# Side-chain swaps in a nanobody directed at DinB

The target is the damage-inducible protein DinB from Saprospirales, or possibly one domain of it.

Target sequence: MTLDSLLKDYVAYNYWANERIIHWLKTKPAEKITLYVASSFPSLRATLLHIWAAEDIWLHRLQQISPTEFLSNTFQGTDEELFERLLQNSESFKNFINRQSSDFFDLTIAYKHTTGKQYEQYSAEIIQHCMQHSTFHRGQIITIARNLEITDPPKTDYIEYVRLKHSNLL

Starting nanobody, numbered sequentially like the target: QVQLQESGGGLVQAGGSLRLSCVASGRTYDLPEMVWFRQAPGKERKFVAAIQGGETYYAESVKGRFTISRDNAKNTVHLQMNSLKPEDTAVYYCHSSDDDDFEDYWGKGTQVTVSS

This is the structural model for those sequences.
């Protein structure tokens, strides 16, 4: 297994996990999506919006574009639009990484943080960070849901994804 | 360096009102989420209100009495506190985080004291 093949799997896993979470939450009472629960972000909606915003900005940075505004600051659409846009973005992230040659994973990417500070990071580190960041917040989604008496989450373990892939059950 | 600075605290009689402000500086982007927390002496910091993407959230103890609002043109969030009670006495902190990493920012706090 190579570095590029592992990272390509990781972004495909990320899309699969986001898809499972979103489809699951779509089956729940809509009013619970915006209810306050103590966490890093104050609701299921707020946490999902944060996941989308992070995946969006990191995907732009990997393409050497430094956005000048977080989309979460400007987005005012519906929960349904949020669900759709998050999944579209995660799929675009997956497709972008899967199109890259192995050279890409050895590159350093220069980008400007939202504070104006300049950074230079390996593309592989950026991908790793973004995937870990989304995984962390999906964990918070599960906990927020339990606090809302939603106790039937889907499996989103990376190893579950790998098992399904190796069995041709994706 | 991102800086959050609270203002508008003070001493007020029960039933009175105060308006808190939090100004963000030292950044090129508006912060996506702004949160008010409060901490009474010897107690844990507790959530009060938040605004993100046009959605507002309130702790049950302040719902209907407090209103959070945001002025993106001035990088400022406000907390209008009406019908104040002695139990609202606390240091009020402004908090925010970036969307691209685990960085978070806290103000130094502003004291609100509600006398009976």
């Amino acid at each position: 297994m190579t570095l590029d093949s592992l990272l390509k799997d990781y972004v495909a896993y990320n899309y699969w996990a986001n898809e499972r979470i979103i489809h699951w939450l779509k089956t729940k009472p809509a009013e619970k999506i915006t209810l306050y629960v103590a966490s890093s972000f104050p609701s299921l909606r707020a946490t999902l919006l944060h996941i989308w915003a992070a995946e969006d900005i990191w995907l732009h940075r990997l393409q050497q574009i430094s956005p000048t505004e977080f989309l979460s600051n400007t987005f005012q659409g519906t929960d349904e639009e949020l669900f759709e846009r998050l999944l579209q973005n995660s799929e675009s992230f997956k497709n972008f990484i899967n199109r890259q040659s192995s050279d890409f994973f050895d590159l350093t990417i220069a980008y400007k943080h939202t504070t104006g500070k300049q950074y230079e990071q390996y593309s592989a580190e950026i991908i790793q960070h973004c995937m870990q960041h989304s995984t962390f917040h999906r964990g918070q989604i599960i906990t927020i849901a339990r606090n809302l008496e939603i106790t039937d989450p889907p499996k989103t373990d990376y190893i579950e994804y790998v098992r399904l892939k190796h069995s041709n059950l994706l | 360096q991102v800086q959050l600075q609270e203002s508008g605290g003070g001493l007020v009689q029960a039933g009175g009102s105060l308006r808190l402000s939090c100004v963000a500086s030292g950044r090129t982007y508006d912060l996506p989420e702004m949160v008010w927390f409060r901490q009474a002496p010897g107690k844990e910091r507790k959530f009060v209100a938040a605004i993100q993407g046009g959605e507002t959230y309130y702790a049950e103890s302040v719902k209907g009495r407090f209103t959070i609002s945001r002025d993106n043109a001035k990088n400022t969030v406000h907390l209008q506190m009406n019908s104040l009670k002695p139990e609202d006495t606390a240091v009020y902190y402004c908090h925010s985080s970036d969307d691209d990493d685990f960085e978070d920012y806290w103000g130094k706090g502003t004291q609100v004291t509600v006398s009976s």

All structures and effects described here come from computation, not experiment.

## Round 1: Gln52Arg, Asp100Tyr, Phe102Arg

In the Gln52Arg/Asp100Tyr/Phe102Arg variant, predicted recognition of the target is far poorer than in the starting design, which remains the current lead. No reliable binding mode emerges. Originally, Gln52 in CDR2 contacts target Ala46 and Leu49, while in CDR3 Asp100 forms a salt bridge with target Arg61 and Phe102 rests on target His133 and Phe136. Tyrosine cannot supply that bridge, though the other swaps may share the blame.

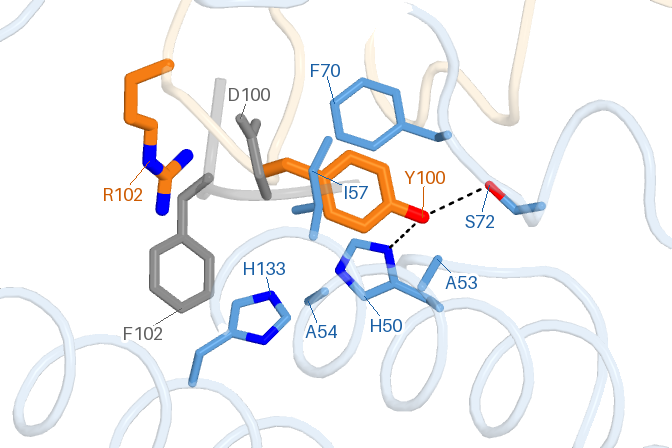
Asp100Tyr and Phe102Arg near target His50, Phe70 and His133, with old side chains gray, new ones orange and target residues blue. Here and below, any dashes link polar atoms that lie close in one sampled model; a bond that most other predictions lack is treated as absent in the text.

## Round 2: Asp98Ile, Asp101Tyr, Phe102His

Due to Asp98Ile, Asp101Tyr and Phe102His, the predicted interaction is severely undermined, and the nanobody cannot be placed with confidence. In the current lead, the two CDR3 aspartates hydrogen-bond to target Thr114 and His113, respectively. Bulkier, uncharged replacements may suit this polar patch poorly.

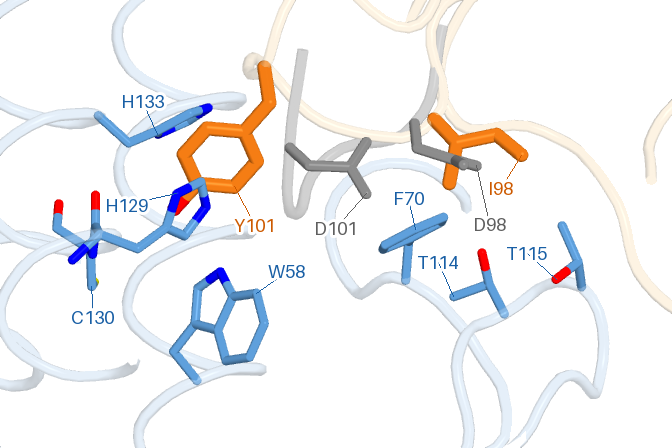
Asp101Tyr and Asp98Ile, overlaid on the earlier pose, near target Trp58, Thr114 and His129.

## Round 3: Pro32Ile, Gly53Trp, Asp100Glu

Following Pro32Ile, Gly53Trp and Asp100Glu, the complex shows greatly impaired predicted binding, with no dependable pose. Pro32 in CDR1 had rested on target Phe70, and Gly53 lay near target Ser72 and Phe75, where tryptophan may not fit. Glutamate preserves the charge at position 100, so crowding or altered loop geometry is a plausible cause.

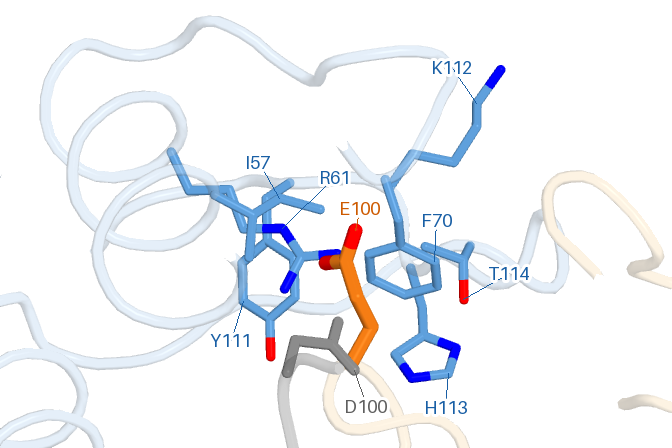
Asp100Glu, overlaid on the earlier pose, near target Arg61, Phe70 and His113.

## Round 4: Tyr58Phe, Asp100Tyr

In the Tyr58Phe/Asp100Tyr variant, modelled recognition is far poorer than in the current lead, and the pose is uncertain. The binder's Tyr58 only grazes target Tyr36 and loses just a hydroxyl. Suspicion therefore falls on replacing Asp100, which pairs with target Arg61.

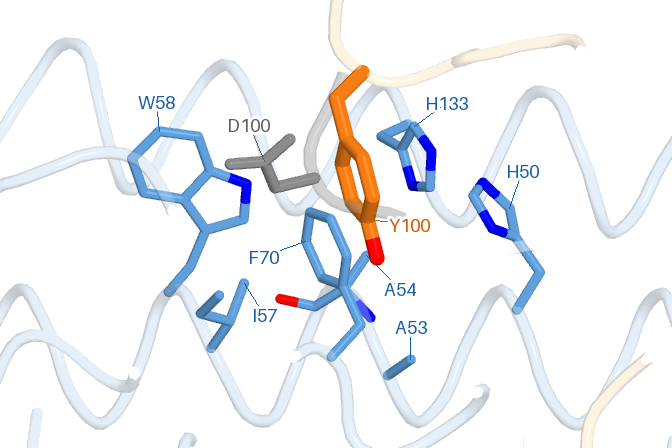
Asp100Tyr near target His50, Trp58 and Phe70.

## Round 5: Asp99Leu, Asp101Tyr, Tyr105Arg

Due to Asp99Leu, Asp101Tyr and Tyr105Arg, the computed interaction is badly weakened, leaving no trustworthy pose. The binder's Tyr105 is peripheral, but its Asp99 hydrogen-bonds to target His50 and Ser72, which a leucine side chain cannot do. CDR3 also loses much of its negative charge.

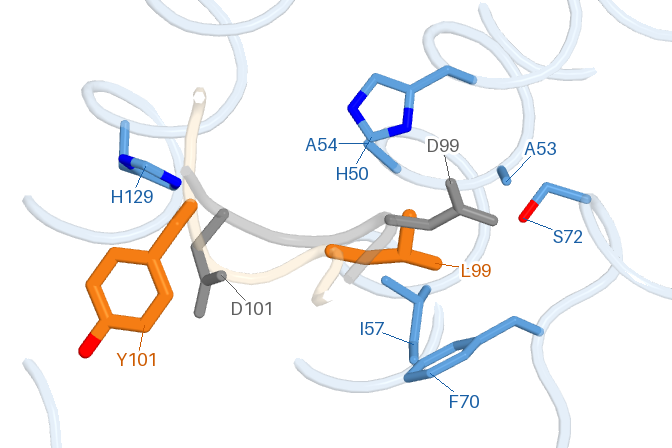
Asp99Leu and Asp101Tyr near target His50, Ser72 and His129.

## Round 6: Asp30Gly, Glu33Leu, Asp99Glu

Following Asp30Gly, Glu33Leu and Asp99Glu, the complex shows greatly improved predicted binding, and all three swaps enter the current lead. Asp30 made little contact, whereas the Gly30 backbone hydrogen-bonds to target Asn73. Leu33 covers target Pro42 as well as Phe41, a nonpolar surface that probably suits it better than glutamate. Glu99 keeps the bonds to target His50 and Ser72 and also reaches Phe41. The binder's Asp100 gains bonds to target Thr114, while its Thr28 loses them.

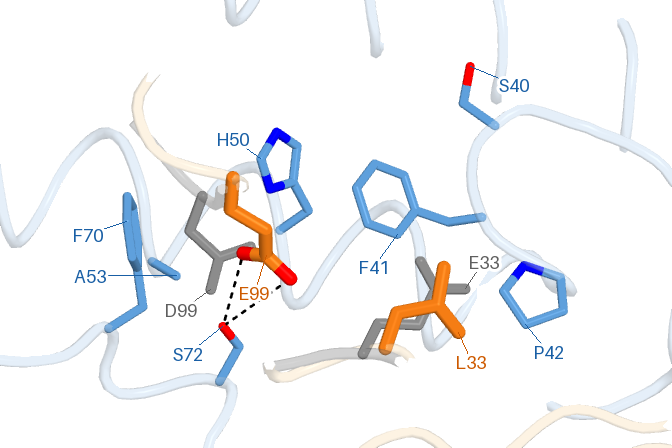
Asp99Glu and Glu33Leu near target Phe41, Pro42, His50 and Ser72.

## Round 7: Gln52Tyr, Gly53Ser

In the Gln52Tyr/Gly53Ser variant, predicted recognition is improved over the current lead, and both CDR2 swaps are carried forward. Gln52 was by now packing only against target Ala46, whereas tyrosine spans Phe41, Ala46, Leu49 and Ser72. Ser53 adds hydrogen bonds to the target backbone at Ser72 and Phe75, which glycine merely approached. The ring appears to fill a largely nonpolar hollow, with serine securing its edge.

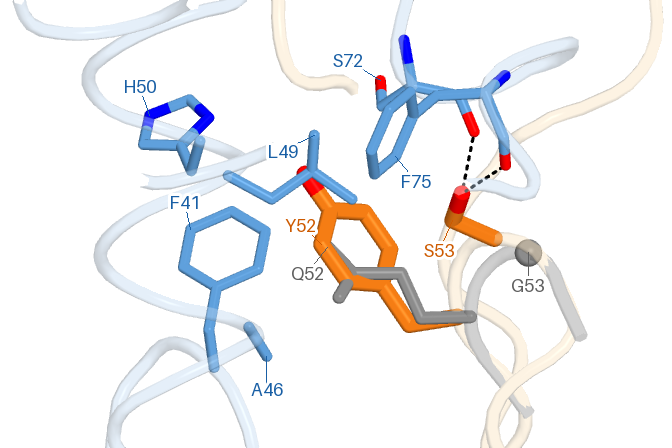
Gln52Tyr and Gly53Ser near target Phe41, Leu49, Ser72 and Phe75.

## Round 8: Pro32Tyr, Tyr52Leu, Tyr57Trp

Due to Pro32Tyr, Tyr52Leu and Tyr57Trp, the modelled interaction is strongly undermined. Tyr32 contacts target Ser72 and Asn73, as proline did. Trp57 in CDR2 gains a backbone bond to target Thr34 but forfeits the bond to Ser43. Leu52 retains only target Ala46, suggesting that hydrophobicity without the ring's reach is insufficient.

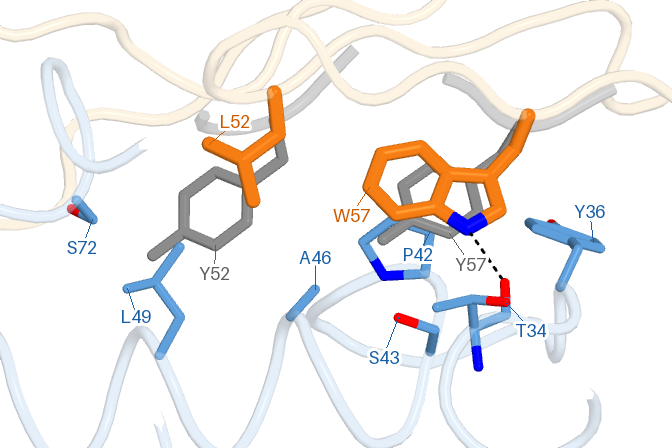
Tyr57Trp and Tyr52Leu near target Thr34, Ser43, Ala46 and Leu49.

## Round 9: Ser53Phe, Asp98Asn, Glu99Arg

Following Ser53Phe, Asp98Asn and Glu99Arg, predicted binding is greatly impaired and the pose shifts. Phe53 trades serine's hydrogen bonds for packing, while position 98, already marginal, makes no stable contact. Arg99 stays against target His50 and Phe70 but loses the bonds to His50 and Ser72, consistent with a site that prefers a hydrogen-bond acceptor.

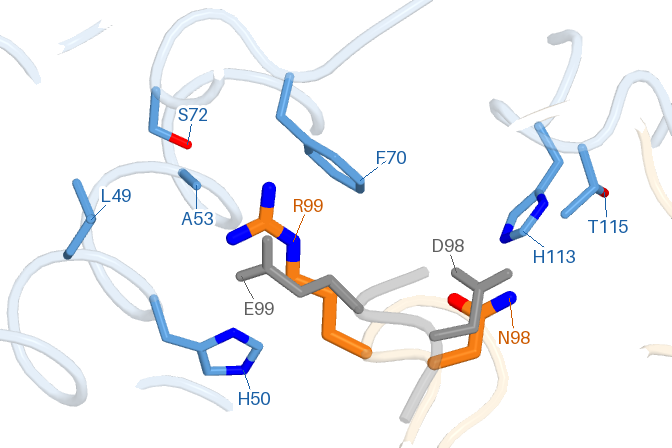
Glu99Arg and Asp98Asn near target His50, Phe70, Ser72 and His113.

## Round 10: Arg27Asn, Tyr52Gly, Phe102Tyr

In the Arg27Asn/Tyr52Gly/Phe102Tyr variant, computed recognition is poorer than in the current lead. Asn27 in CDR1 replaces arginine's bond to target Thr114 with bonds to the Thr114 and Thr115 backbone. Tyr102 gives up packing on target His50, and Gly52 vacates the hollow between target Phe41 and Leu49. These losses probably outweigh the new bonds.

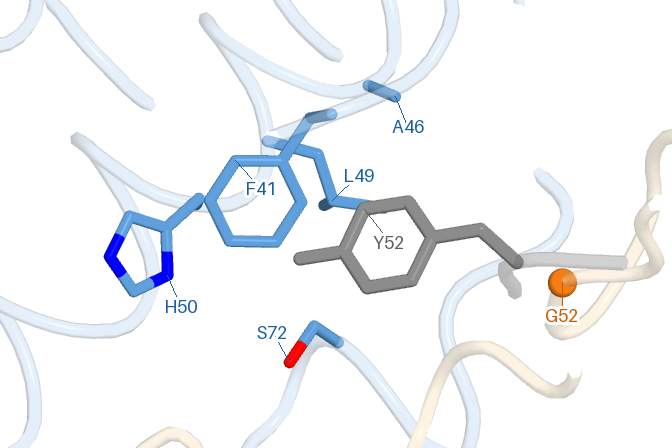
Tyr52Gly near target Phe41, Ala46 and Leu49.

## Round 11: Tyr29Trp, Leu33Asn, Ala50Leu

Due to Tyr29Trp, Leu33Asn and Ala50Leu, the predicted interaction is greatly weakened. Trp29 loses tyrosine's packing on target Thr68 and Glu69, and polar Asn33 disengages from target Phe41 and Pro42. The binder's Leu50 reaches Pro42, but its Tyr52 loses target Leu49 and Ser72, perhaps through crowding.

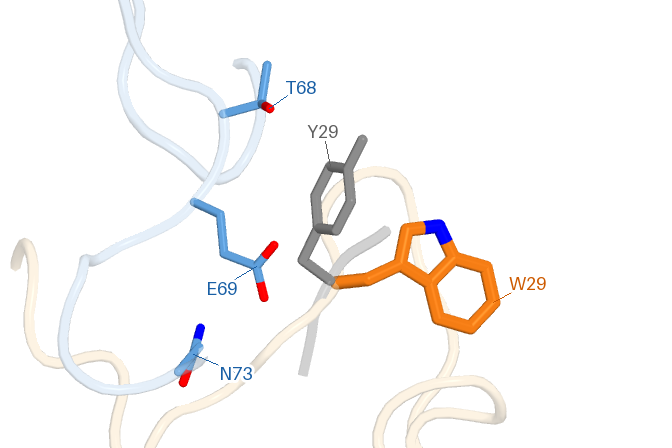
Tyr29Trp near target Thr68, Glu69 and Asn73.

## Round 12: Pro32Leu, Ser53Gly, Asp100Leu

Following Pro32Leu, Ser53Gly and Asp100Leu, modelled binding is severely impaired. Position 32 moves from target Ser72 and Asn73 to Phe70, and Gly53 cannot make serine's hydrogen bonds. Leu100 still lies against target Phe70 and His113 but lacks the links to Arg61 and Thr114. Packing apparently cannot replace these polar anchors.

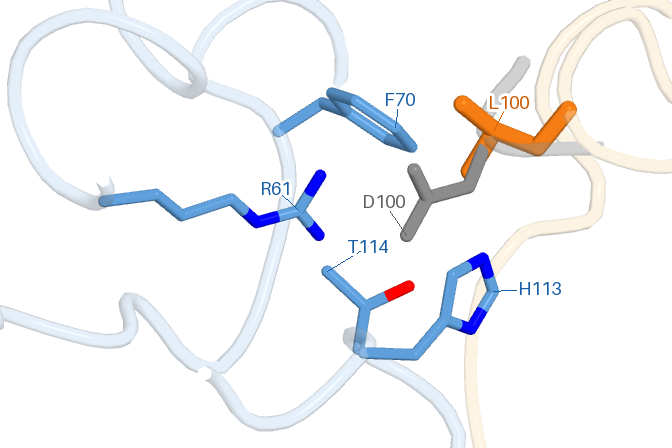
Asp100Leu near target Arg61, Phe70, His113 and Thr114.

## Round 13: Tyr52Arg, Tyr57Leu

In the Tyr52Arg/Tyr57Leu variant, predicted recognition is far poorer than in the current lead. Arg52 keeps target Phe41 and Ser72 but abandons nonpolar Ala46 and Leu49. Leu57 keeps target Tyr36 and Pro42 but loses Ser43 altogether. Each seems to reproduce only part of a tyrosine's role.

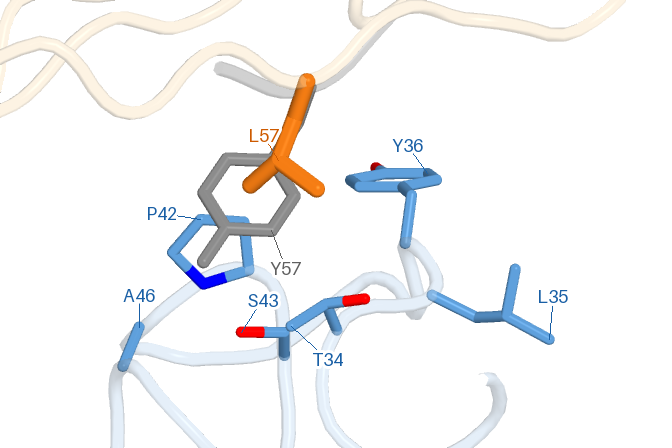
Tyr57Leu near target Tyr36, Pro42 and Ser43.

## Round 14: Glu55Ser, Asp100Leu

Due to Glu55Ser and Asp100Leu, the computed interaction is undermined. Glu55 in CDR2 lay against target Arg45, which serine scarcely reaches. Leu100 finds target Ala54 and Ile57 but loses the Arg61 salt bridge. Both swaps remove an acid beside a target arginine, a likely source of the decline.

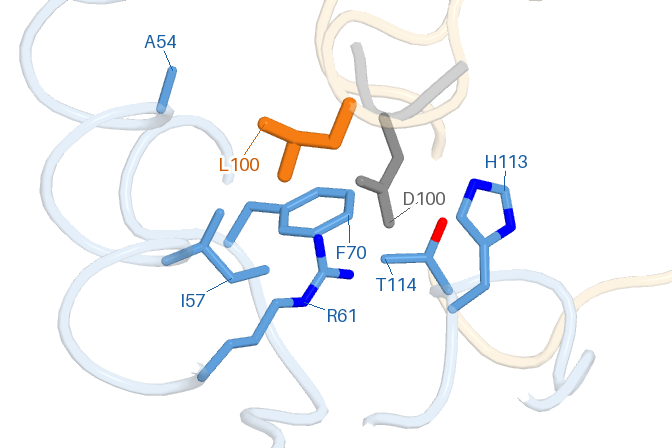
Asp100Leu near target Ala54, Ile57 and Arg61.

## Round 15: Gly30Arg, Leu33Arg, Tyr57Phe

Following Gly30Arg, Leu33Arg and Tyr57Phe, predicted binding is greatly impaired. Arg30 gains a salt bridge to target Glu69, and Arg33 bonds to the backbone of target Ser40. However, position 33 stops covering target Phe41 and Pro42, and Phe57, though still packed, lacks the hydroxyl that bonded to target Ser43. The new polar contacts seem insufficient compensation.

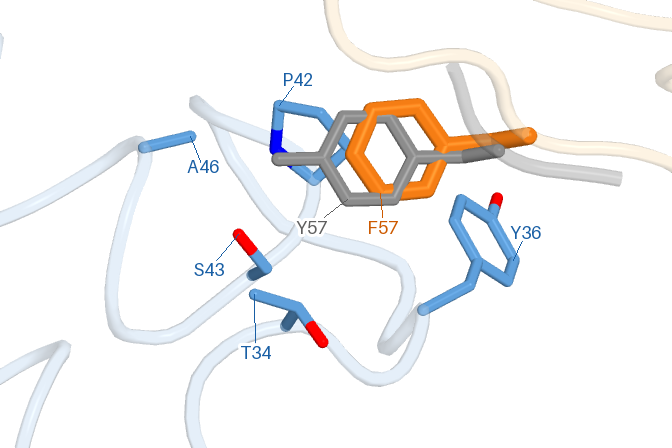
Tyr57Phe near target Tyr36, Pro42 and Ser43.

## Round 16: Tyr29Phe, Leu31Ile, Phe102Leu

In the Tyr29Phe/Leu31Ile/Phe102Leu variant, modelled recognition is about equal to that of the current lead, which is retained. Position 29 moves from target Thr68 and Glu69 to Thr115, position 31 remains marginal, and Leu102 largely releases target His50. These positions appear tolerant of modest changes.

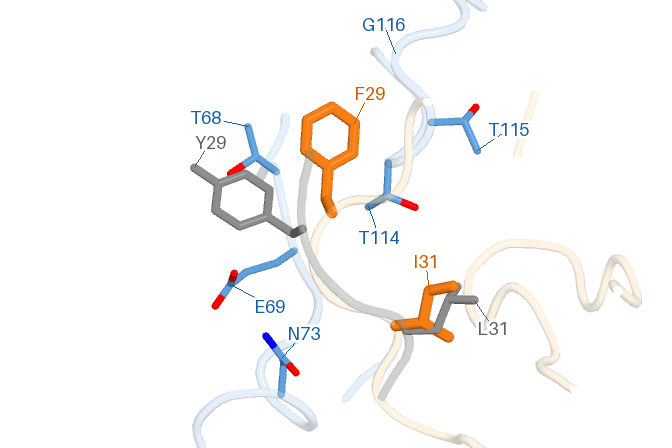
Tyr29Phe and Leu31Ile near target Thr68, Asn73 and Thr115.

## Round 17: Glu55Gln, Asp100Gln

Due to Glu55Gln and Asp100Gln, the predicted interaction is weakened. Gln55 loosens its contact with target Arg45. Gln100 still hydrogen-bonds to target His113 but loses Arg61 and Thr114. Neutral amides thus seem inadequate substitutes for at least one of these acids.

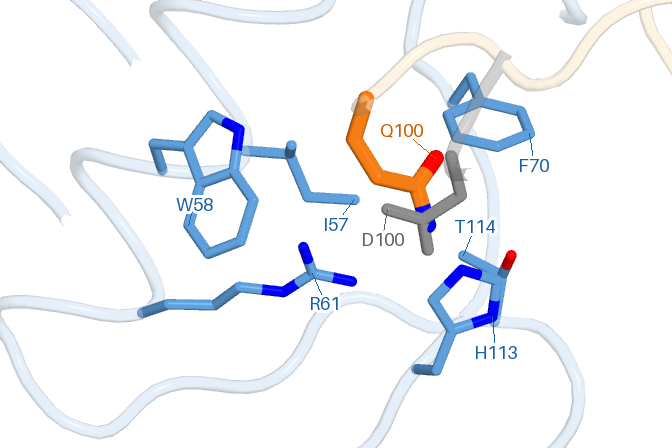
Asp100Gln near target Arg61, His113 and Thr114.

## Round 18: Tyr29Ala, Pro32Asn, Glu55Asp

Following Tyr29Ala, Pro32Asn and Glu55Asp, the complex shows improved predicted binding, and all three swaps join the current lead. Position 29 leaves target Thr68 and Glu69 for Thr114, and position 32 keeps target Asn73 while releasing Ser72. Asp55 forms a salt bridge with target Arg45 that the longer glutamate did not. This is a plausible source of the gain, although no variant isolates it.

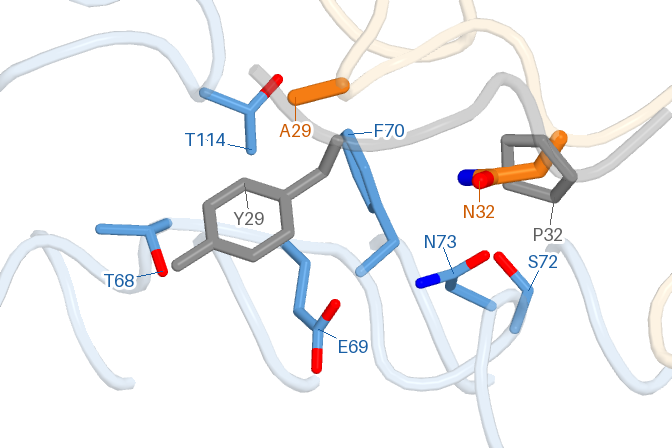
Tyr29Ala and Pro32Asn near target Thr68, Asn73 and Thr114.

## What the target asks of a binder

The best design combines the swaps of rounds 6, 7 and 18. It has a confidently modelled interface and is predicted to bind far better than the starting nanobody.

Final sequence: QVQLQESGGGLVQAGGSLRLSCVASGRTAGLNLMVWFRQAPGKERKFVAAIYSGDTYYAESVKGRFTISRDNAKNTVHLQMNSLKPEDTAVYYCHSSDEDDFEDYWGKGTQVTVSS

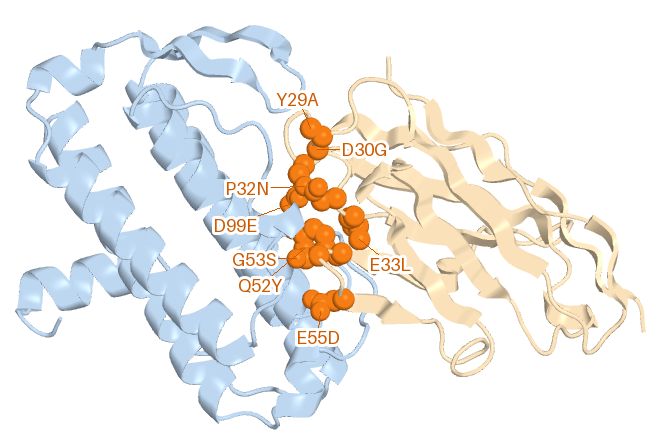
The final complex, with the target pale blue, the binder pale orange and side chains that differ from the start as orange spheres.

The predictions favor acids at three binder positions: Asp55 facing target Arg45, Glu99 bonded to target His50 and Ser72, and Asp100 linking target Arg61 and Thr114. They also favor nonpolar Leu33 over target Phe41 and Pro42, aromatic Tyr52 across target Phe41, Ala46 and Leu49, and small, polar Ser53 against the target backbone. Tyr57 offers a ring to target Tyr36 and Pro42 and a hydroxyl to Ser43. Binder positions 29, 31 and 102 appear more permissive.

The predictions argue against neutralizing or reversing these acids, placing polar residues at position 33, putting bulk at 53, or replacing either anchoring tyrosine. Because the swaps were always made in combination, each single-position preference remains an inference.